Nanobody against bacterial ribosomal protein bL17: the mutations one by one

Target (large ribosomal subunit protein bL17, possibly one domain of it): MRKRRKTVKLQRDAAHRRSLLANLTCSLIEHGRIRTTLAKAKALRPVAERMVTLGKRGDLHARRQAVAFLRQKDVVKALFEDIAPAAAERVGGYCRIIKLGARQSDSAPMALIEWVDAPVTAEATEVAEVVEA
Starting nanobody: QVQLQESGGGLVQPGGSLRLSCAASGRTFSGEQWSWFRQAPGKEREFVAVAASPGGSTFYADSVQGRFTVSRDDAKNTVYLQMNSLKPEDTAVYYCAIDLDGRGMDDYYYWGQGTQVTVSS

Predicted starting complex, target first:
Amino acid sequence: MRKRRKTVKLQRDAAHRRSLLANLTCSLIEHGRIRTTLAKAKALRPVAERMVTLGKRGDLHARRQAVAFLRQKDVVKALFEDIAPAAAERVGGYCRIIKLGARQSDSAPMALIEWVDAPVTAEATEVAEVVEA
Amino acid sequence: QVQLQESGGGLVQPGGSLRLSCAASGRTFSGEQWSWFRQAPGKEREFVAVAASPGGSTFYADSVQGRFTVSRDDAKNTVYLQMNSLKPEDTAVYYCAIDLDGRGMDDYYYWGQGTQVTVSS
Repeated sequence: MRKRRKTVKLQRDAAHRRSLLANLTCSLIEHGRIRTTLAKAKALRPVAERMVTLGKRGDLHARRQAVAFLRQKDVVKALFEDIAPAAAERVGGYCRIIKLGARQSDSAPMALIEWVDAPVTAEATEVAEVVEA
Repeated sequence: QVQLQESGGGLVQPGGSLRLSCAASGRTFSGEQWSWFRQAPGKEREFVAVAASPGGSTFYADSVQGRFTVSRDDAKNTVYLQMNSLKPEDTAVYYCAIDLDGRGMDDYYYWGQGTQVTVSS
């Protein structure tokens, strides 16, 4: 008998990671810059940059892929109309990470992640770590 | 061999101002992030400010927002920190750093040697 619990746990952990990364990407698109742990910022960067690549393609298939991941149509609209056009002449490297050092509360290495080209619409938004049950 | 050298530190009264400079040698930096950090005696090094791109984004620690201004002059390979309305709590060694984050595997800074700022009533 194979250990089905291990397989289910791995799928559940992946779904939680995808949901976390999708939410962080939405926050980055909405605010232009966010504050989070360094580990989350590093995980977020390739995902966020893939979304910009979709926005630069601009076709219906790319938009459907972005909606499938981000799940927020207003965020996808901002990605395609504001974020991606600002990066039109850039090839990769759409985000930058700024290391902020450890937070006093839990000593986690903190970072700021922001779009290189798009305007920042607000102060960096701290995204609390999601508590999973 | 890259070297960062801070200057402009000193003793100043509360409410005073200082301007720190950090000059880089050994390499030109134009797309990299220039940051200032500080370390007070017995405390961990903390972030102060960043000039993330030429003519672009800046960000400040809450404790210095509105009082400190970071700027960069890429032609001189130099970053500046204008510190106004100084308080005793700003007393620290100030370090400049260059973050190579946009280079893939680069998770490290070049660091300067530091310059002492003392704010004493």

The target is a bacterial ribosomal protein, and the site is mostly β-strand. It mixes positive charge (Arg33, Arg35, Arg96, Lys99, with Arg45 on a helix) with greasy side chains (Ile98, Leu100, Leu112). Glu114 supplies negative charge, and loops around Val116, Ala118 and Thr125 to Ala128 line the edge. Residues are numbered sequentially along each chain, so the nanobody numbers are not from an antibody scheme.

In the starting design, CDR1, CDR2 and CDR3 all take part. Gln33 and Val50 sit against the target's Ile98, Phe59 covers Arg33, Leu100 and Leu112, and Phe47 in the framework also meets Leu100. Ser57 hydrogen-bonds to Glu114, and Tyr109 lies against Lys99. No binding was measured for any of this: the structures and the outcomes are all computed.

Each mutant below is compared with the best design so far.

1. The first mutant was A52W, in CDR2. Ala52 of the nanobody made a small contact with the target's Arg96. The mutation ranked worse, so Ala52 stayed. The calculation did not settle on a binding arrangement for the mutant, which leaves no new contacts to read. A plausible reason is size: tryptophan is far bulkier than alanine and may not fit where Ala52 sat close to the target.

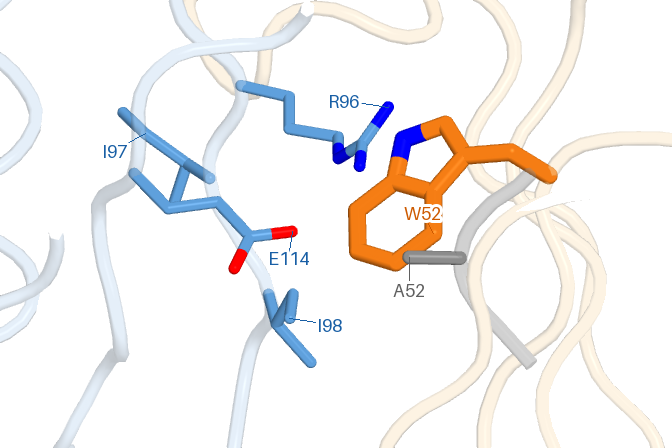
Close-up of A52W, with the old side chain in gray, the new one in orange and the target's Arg96, Ile97, Ile98 and Glu114 in blue. Each close-up shows one of several predicted models, with close polar atoms joined by dashes; a bond that most other predictions lack is treated as absent in the text.

2. Next came F59M, near the end of CDR2. The ring of Phe59 lay over the target's Arg33, Leu100 and Leu112. The mutation was predicted to be strongly deleterious, and Phe59 was kept. Again no dependable pose emerged. Methionine is also hydrophobic, so greasiness alone probably isn't enough here; the flat aromatic ring seems to matter.

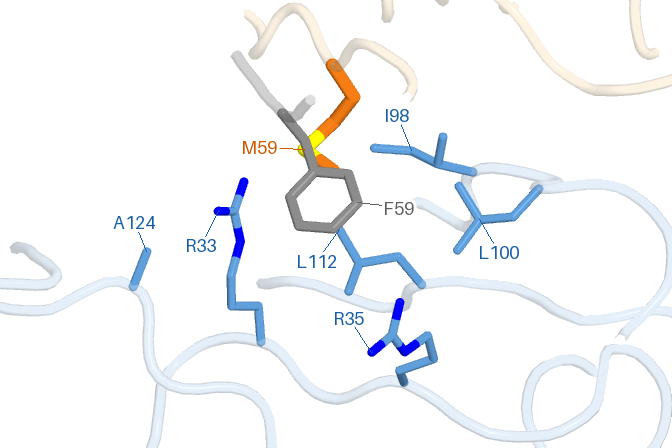
Close-up of F59M with the target's Arg33, Arg35, Ile98, Leu100, Leu112 and Ala124.

3. T58D changed the neighboring CDR2 residue. Thr58 used its backbone, not its side chain, to hydrogen-bond to the target's Arg33. The calculation disfavored the mutation, and Thr58 stayed. The mutant's pose could not be trusted. Since an acid near an arginine would normally be attractive, simple charge doesn't explain this result, and neither do the contacts.

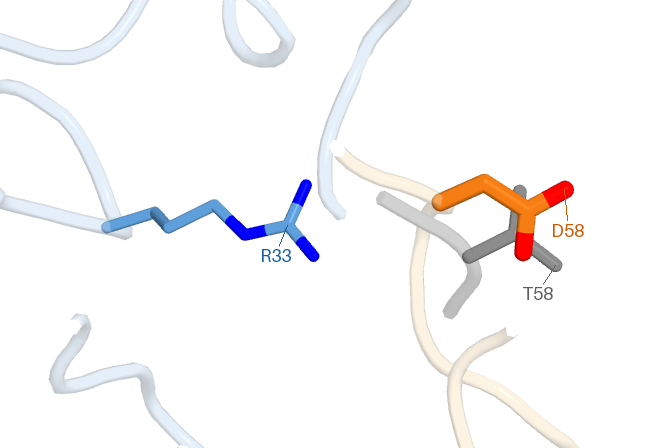
Close-up of T58D with the target's Arg33.

4. This mutant combined Q33P+G55R+D99L. In CDR1, Gln33 rested against the target's Arg96 and Ile98, and its side chain hydrogen-bonded to the backbone of Ile97. Gly55 in CDR2 had no steady contact, while Asp99 in CDR3 formed a salt bridge with the target's Lys99. The combination ranked better, and all three mutations were carried forward. Pro33 kept the contacts with Arg96 and Ile98 but lost the hydrogen bond, Arg55 only grazed Ala118, and Leu99 now lay against Ile98. The pose shifted, and the nanobody's Asp106 gained a salt bridge with Arg45. Leucine against isoleucine is a good hydrophobic match, but the gain can't be assigned to any one of the three.

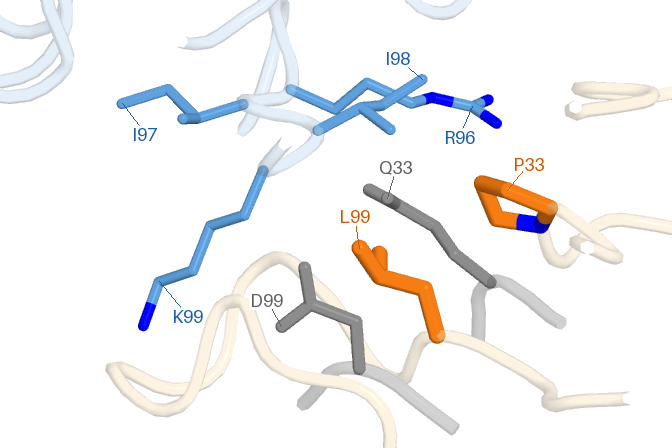
Close-up of Q33P and D99L with the target's Arg96, Ile97, Ile98 and Lys99.

5. V50Y replaced a CDR2 valine that sat against the target's Ile98. The predicted effect was neutral, so Val50 was retained. Tyr50 still met Ile98 and added hydrogen bonds to Arg96 and Glu114, along with packing against Glu114. The pose moved too: Phe47 reached Ile98 and the backbone of Gly102 bonded to Arg45, but the salt bridge between Asp106 and Arg45 disappeared. The new polar contacts may simply have been offset by that loss.

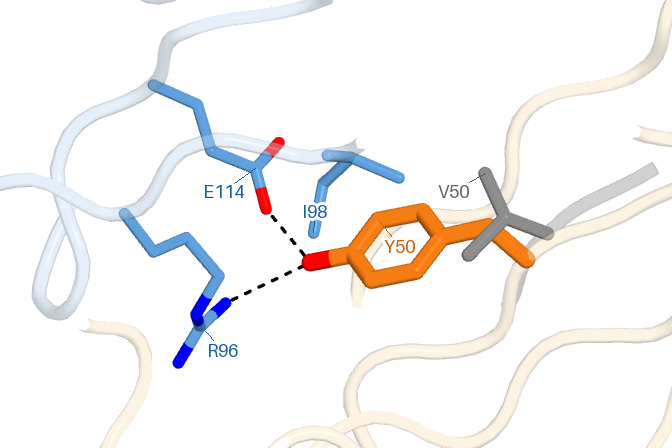
Close-up of V50Y with the target's Arg96, Ile98 and Glu114.

6. L100E put an acid into CDR3 at a position where the nanobody's Leu100 had no steady contact with the target. The mutant ranked worse, and Leu100 stayed. Glu100 made no steady contact either, so any effect is indirect. In the shifted pose, Asp107 paired with Arg45 instead of Lys99, and Asp106 lost its own salt bridge with Arg45. One fewer acid-base pair overall may account for the drop.

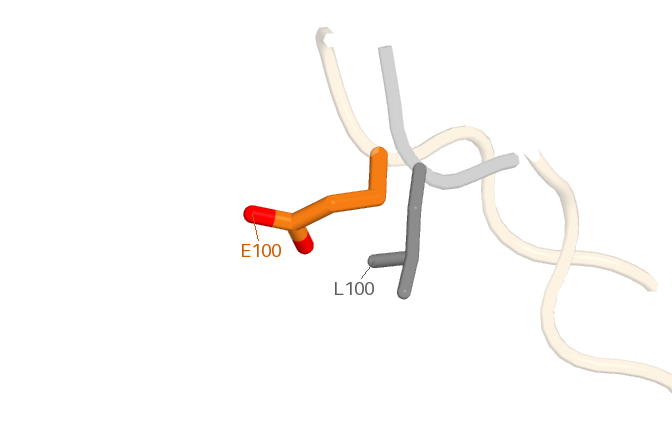
Close-up of L100E, where no target residue is close enough to be drawn.

7. S53D was another CDR2 mutation. Ser53 made only a marginal contact with the target's Arg96. The predicted effect was positive, and Asp53 was carried forward. It formed a salt bridge with Arg33, a natural pairing of opposite charges and the likeliest reason for the gain. The pose also shifted: Phe59 regained contact with Arg33, Leu99 reached Arg96, and the backbone of Met105 bonded to Arg45, while Asp107 lost its salt bridge with Lys99.

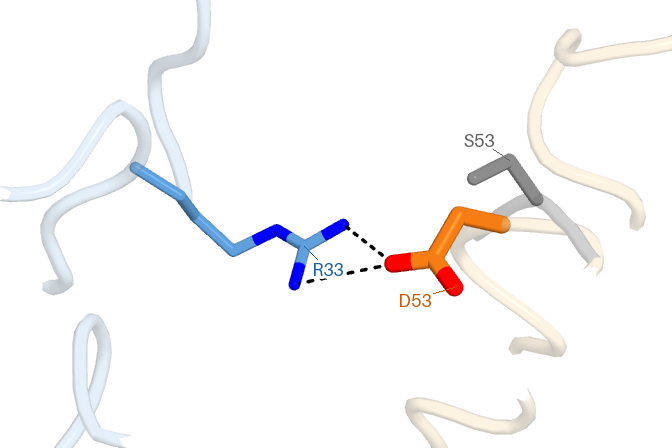
Close-up of S53D, with the old binder laid onto the new pose, and the target's Arg33.

8. M105F changed the CDR3 residue whose backbone had just gained that hydrogen bond to the target's Arg45. The calculation called it neutral, and Met105 was kept. Phe105 came near Arg45 without a firm contact, and the hydrogen bond was gone. The contacts don't show what made up for it.

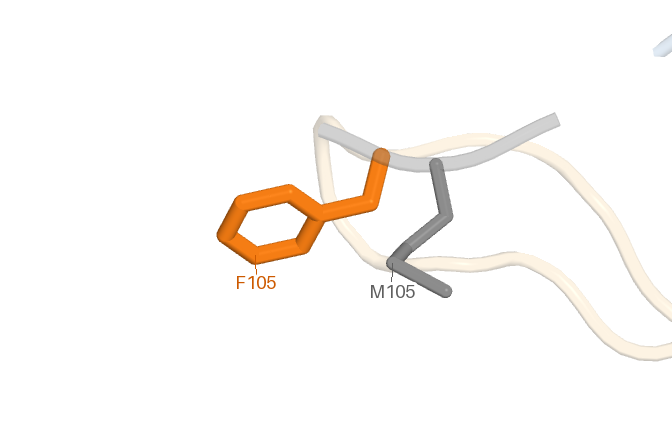
Close-up of M105F, where no target residue is close enough to be drawn.

9. Here three mutations came together: V50I+L99D+R103V. Val50 sat against the target's Ile98, Leu99 against Arg96 and Ile98, and Arg103 in CDR3 was only loosely near Val91, Gly92 and Gly93. The combination was predicted to destabilize the complex severely, and none of it was kept. No reliable pose was found. L99D would swap a hydrophobic side chain for a charged one beside Ile98, which may have hurt, but the mutant doesn't separate it from the other two.

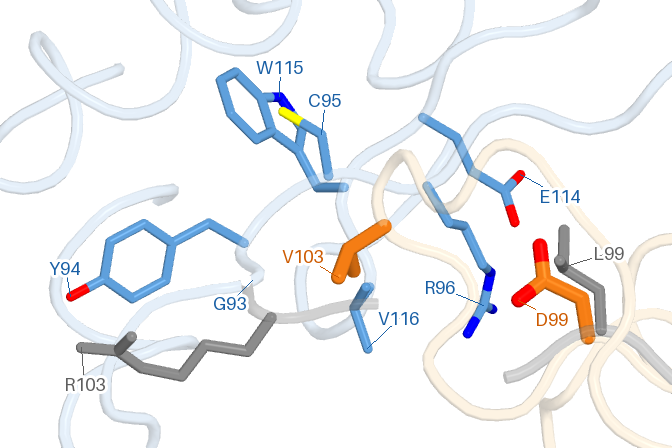
Close-up of R103V and L99D, laid onto the earlier design's pose, with the target's Gly93, Tyr94, Cys95, Arg96, Glu114, Trp115 and Val116.

10. D107V, in CDR3, changed an aspartate that formed a salt bridge with the target's Arg45. The mutation was strongly disfavored by the calculation, and Asp107 stayed. Val107 had only a faint contact with Lys99. The shifted pose also lost the Asp53 salt bridge with Arg33, the Gly31 backbone bond to Arg96 and the Leu99 contact with Arg96, gaining only a Thr58 backbone bond to Arg33. Valine has no charge to offer a basic patch, which probably explains much of the damage.

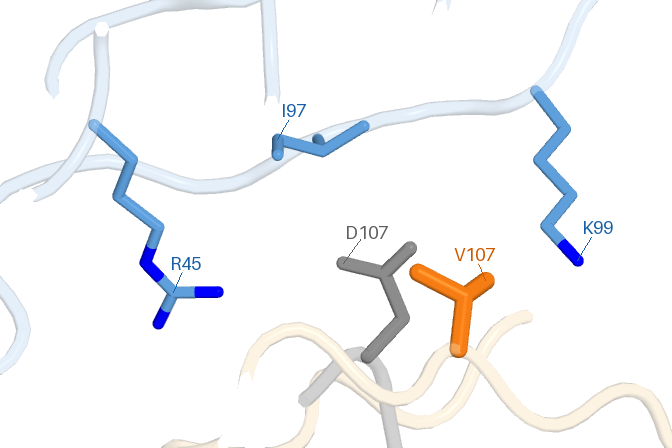
Close-up of D107V with the target's Arg45, Ile97 and Lys99.

11. S57R returned to CDR2, where Ser57 hydrogen-bonded to the target's Arg33. The mutant ranked better, and Arg57 was carried forward. Its side chain hydrogen-bonded to the backbone of Trp115 and Val116 and lay along Ala118, although it also sat near the like-charged Arg96. As the pose shifted, Ala52 and Thr58 made backbone bonds to Arg96 and Arg33, and Phe59 reached Val127. The Asp53 salt bridge, the Gly31 bond and the Leu99 contact with Arg96 were lost. The longer, polar arginine probably gained by reaching backbone that serine could not.

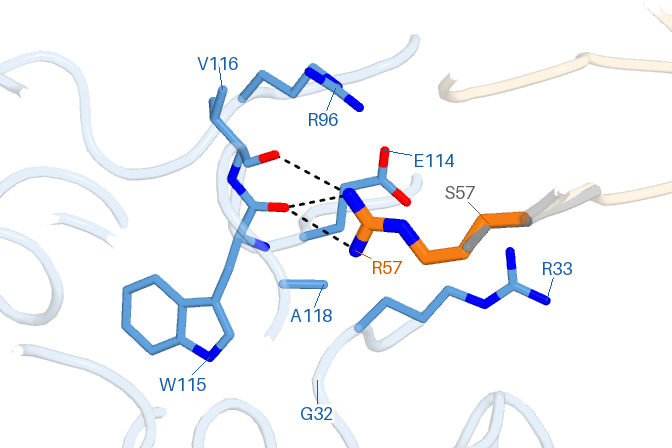
Close-up of S57R, with the old binder laid onto the new pose, and the target's Gly32, Arg33, Arg96, Glu114, Trp115, Val116 and Ala118.

12. W34M altered a CDR1 tryptophan with no steady contact to the target. It was predicted to be neutral, and Trp34 was retained. Met34 made no steady contact either, which fits a position that plays little direct part in the interface.

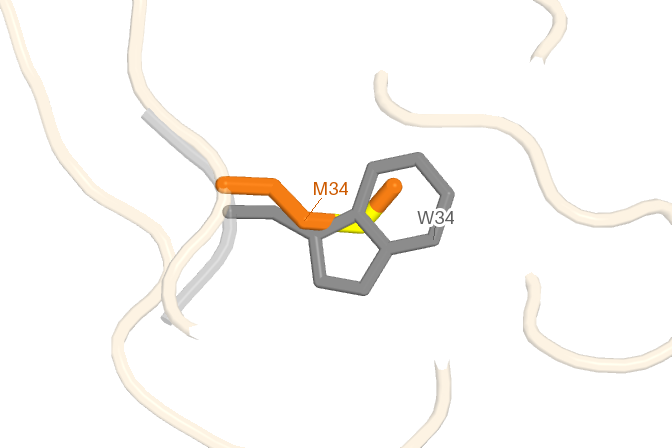
Close-up of W34M, where no target residue is close enough to be drawn.

13. P33Y revisited CDR1, where Pro33 rested against the target's Arg96 and Ile98. The predicted effect was strongly negative, and Pro33 stayed. Tyr33 actually kept both contacts and added packing and a hydrogen bond to Glu114. Around it, however, Ala52 lost its backbone bond to Arg96, Leu99 lost Ile98, and Arg57 moved away from Arg96. The larger side chain probably crowded out its neighbors.

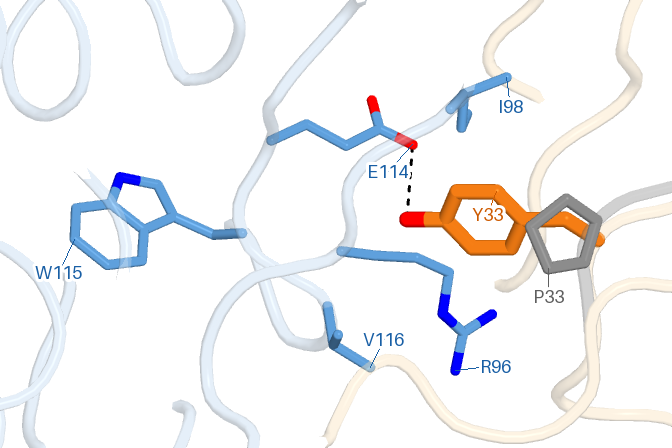
Close-up of P33Y with the target's Arg96, Ile98, Glu114, Trp115 and Val116.

14. The next mutant joined R55Y+R57Y+D107E. The side chain of Arg55 hydrogen-bonded to the backbone of the target's Ala118 and Pro119, Arg57 held the backbone of Trp115 and Val116, and Asp107 made a salt bridge with Lys99. Together the mutations ranked far worse, and none was kept. Tyr55 moved onto Val120, Tyr57 onto Arg33, Leu112 and Thr125, and Glu107 had no steady contact. Asp53 regained Arg33, but the backbone bonds from Ala52 and Thr58 were lost, as was Phe59's contact with Leu112. Losing the charged and polar anchors is a likely cause, though it can't be pinned on one mutation.

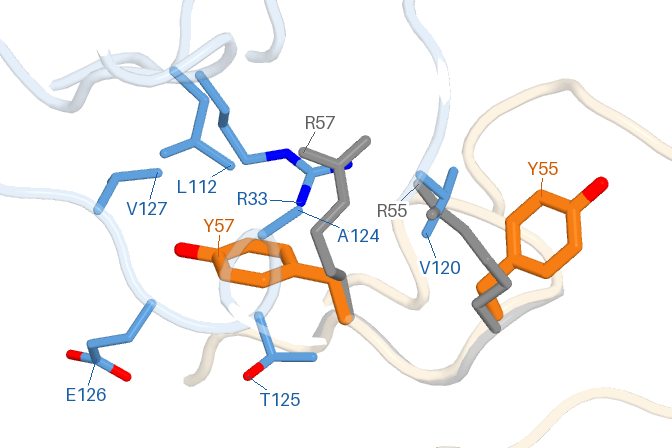
Close-up of R57Y and R55Y, with the old binder laid onto the new pose, and the target's Arg33, Leu112, Val120, Ala124, Thr125, Glu126 and Val127.

15. R55Y was then tested alone, removing the same Arg55 hydrogen bonds to the backbone of the target's Ala118 and Pro119. By itself it was predicted to be neutral, and Arg55 was kept. Tyr55 found no steady contact, and Asp107 lost its packing against Lys99. The Arg55 bonds, at the edge of the site, therefore seem to be worth little, and R55Y alone does not account for the previous mutant's fall.

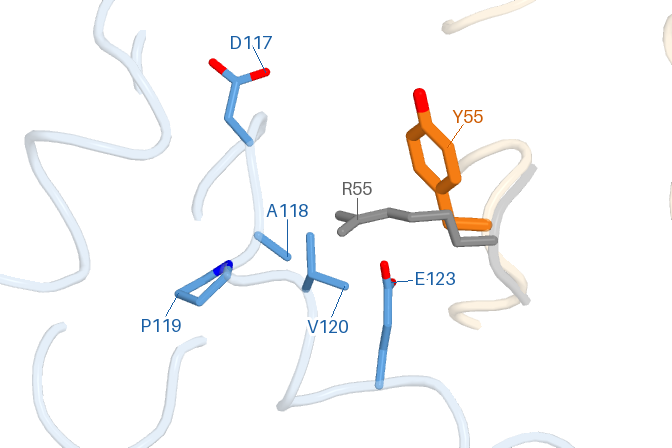
Close-up of R55Y with the target's Asp117, Ala118, Pro119, Val120 and Glu123.

16. A52K+G104V+D107Q followed. Ala52 made a backbone hydrogen bond to the target's Arg96, Gly104 was loosely near Arg45, and Asp107 formed its salt bridge with Lys99. The set was predicted to be highly deleterious, and the best design so far was unchanged. No trustworthy pose came out. A52K adds positive charge near Arg96 and D107Q removes negative charge near Lys99, so both work against a basic surface, but their shares can't be separated from that of G104V.

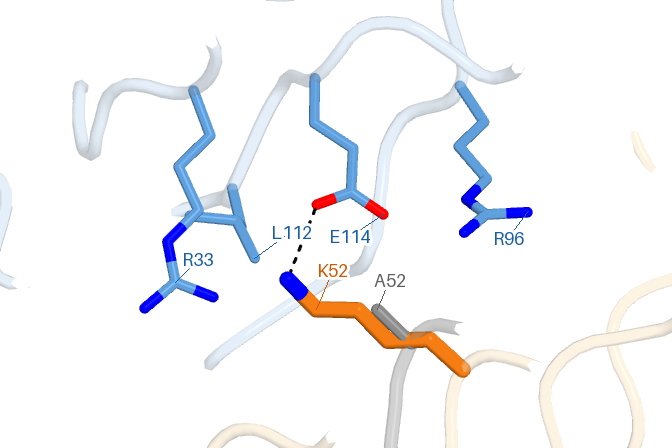
Close-up of A52K with the target's Arg33, Arg96, Leu112 and Glu114.

17. A52M+R55K+Y109E touched CDR2 twice and CDR3 once. Ala52 and Arg55 had the backbone contacts already described, and Tyr109 no longer had a steady contact. The combination ranked far worse and was dropped. Yet Met52 kept the backbone bond to Arg96 and added packing against Leu112 and Glu114, and the nanobody's Asp101 gained a salt bridge with Arg96. Lys55 lost the Arg55 bonds, and Glu109 touched nothing steadily. These contacts do not explain so large a drop.

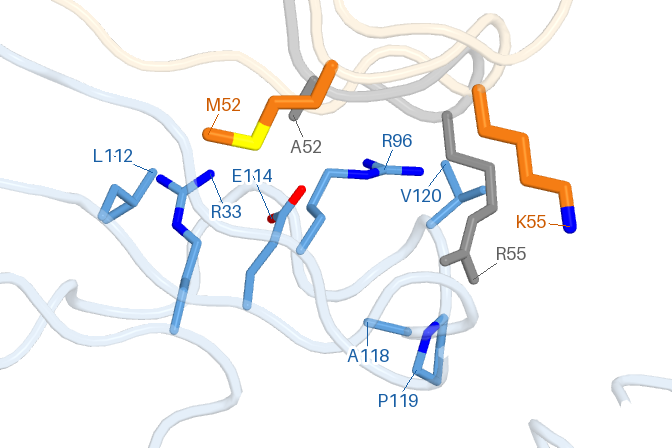
Close-up of A52M and R55K with the target's Arg33, Arg96, Leu112, Glu114, Ala118, Pro119 and Val120.

18. A52S+L100E+G102Y+Y109Q combined one CDR2 mutation with three in CDR3. Ala52 had its backbone bond to the target's Arg96; the nanobody's Leu100, Gly102 and Tyr109 had no steady contacts. The calculation favored the combination, and all four mutations were carried forward. Ser52 kept the backbone bond and added a hydrogen bond to Glu114, which suits a small polar side chain. The three CDR3 replacements still made no steady contact. Asp106 gained packing against Arg96 and a side-chain bond to the backbone of Ile97, while Asp107 lost its packing against Lys99. Credit remains shared, and L100E had ranked worse alone in an earlier background.

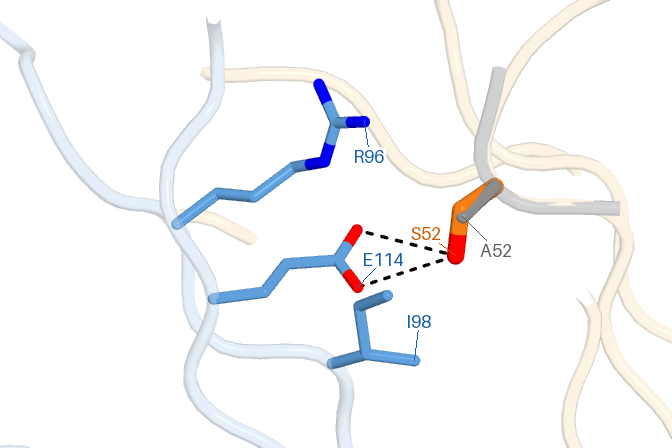
Close-up of A52S with the target's Arg96, Ile98 and Glu114.

That last mutant is the overall best, predicted to be far better than the start, with a confidently modelled interface. It carries Q33P, A52S, S53D, G55R, S57R, D99L, L100E, G102Y and Y109Q.

Final nanobody: QVQLQESGGGLVQPGGSLRLSCAASGRTFSGEPWSWFRQAPGKEREFVAVASDPRGRTFYADSVQGRFTVSRDDAKNTVYLQMNSLKPEDTAVYYCAILEDYRGMDDYQYWGQGTQVTVSS

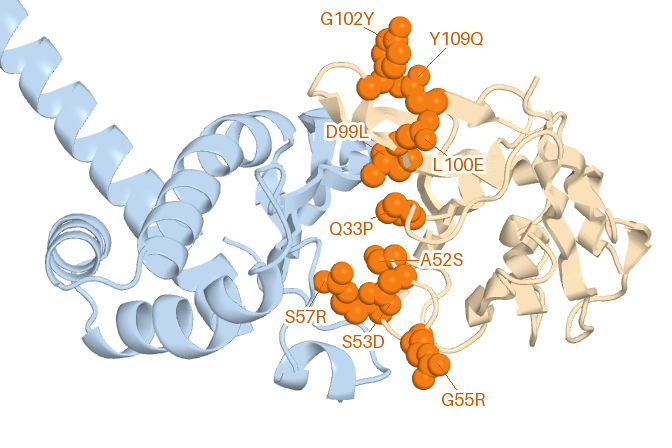
The whole final complex, with the target in pale blue, the binder in pale orange and the side chains that differ from the start as orange spheres.

What do the predictions favor against this target? First, acids in CDR3 facing its basic residues. In the final model Asp106 pairs with Arg45 and Asp107 with Lys99. Losing the charge at 107 was strongly disfavored when tested alone, and the combinations containing glutamate or glutamine there also fell far. Asp53 helped when it was introduced, though its salt bridge with Arg33 is absent from the final model.

Second, hydrophobic side chains over the greasy strand residues. Phe59 covers Leu100 and Leu112, and even methionine was a poor substitute. Val50 and Leu99 sit against Ile98. Tyrosine was tolerated at 50, while the evidence for leucine at 99 comes only from combinations.

Third, compact residues where the fit is close. Pro33 ranked far above tyrosine. At 52, tryptophan ranked worse alone, and lysine and methionine appeared only in combinations that failed; serine, which can also reach Glu114, came in with a favored set. Nearby, Arg57 is a useful long polar arm to the backbone of Trp115 and Val116, and Thr58 is better left alone than changed to aspartate.

Positions 34, 55 and 105 tolerated the single changes tried, so they look like poor places to seek large gains. The main things to avoid are stripping negative charge from CDR3, adding bulk at 33 or 52, and judging a mutation by its new contacts alone: Tyr33 gained several and still ranked far worse.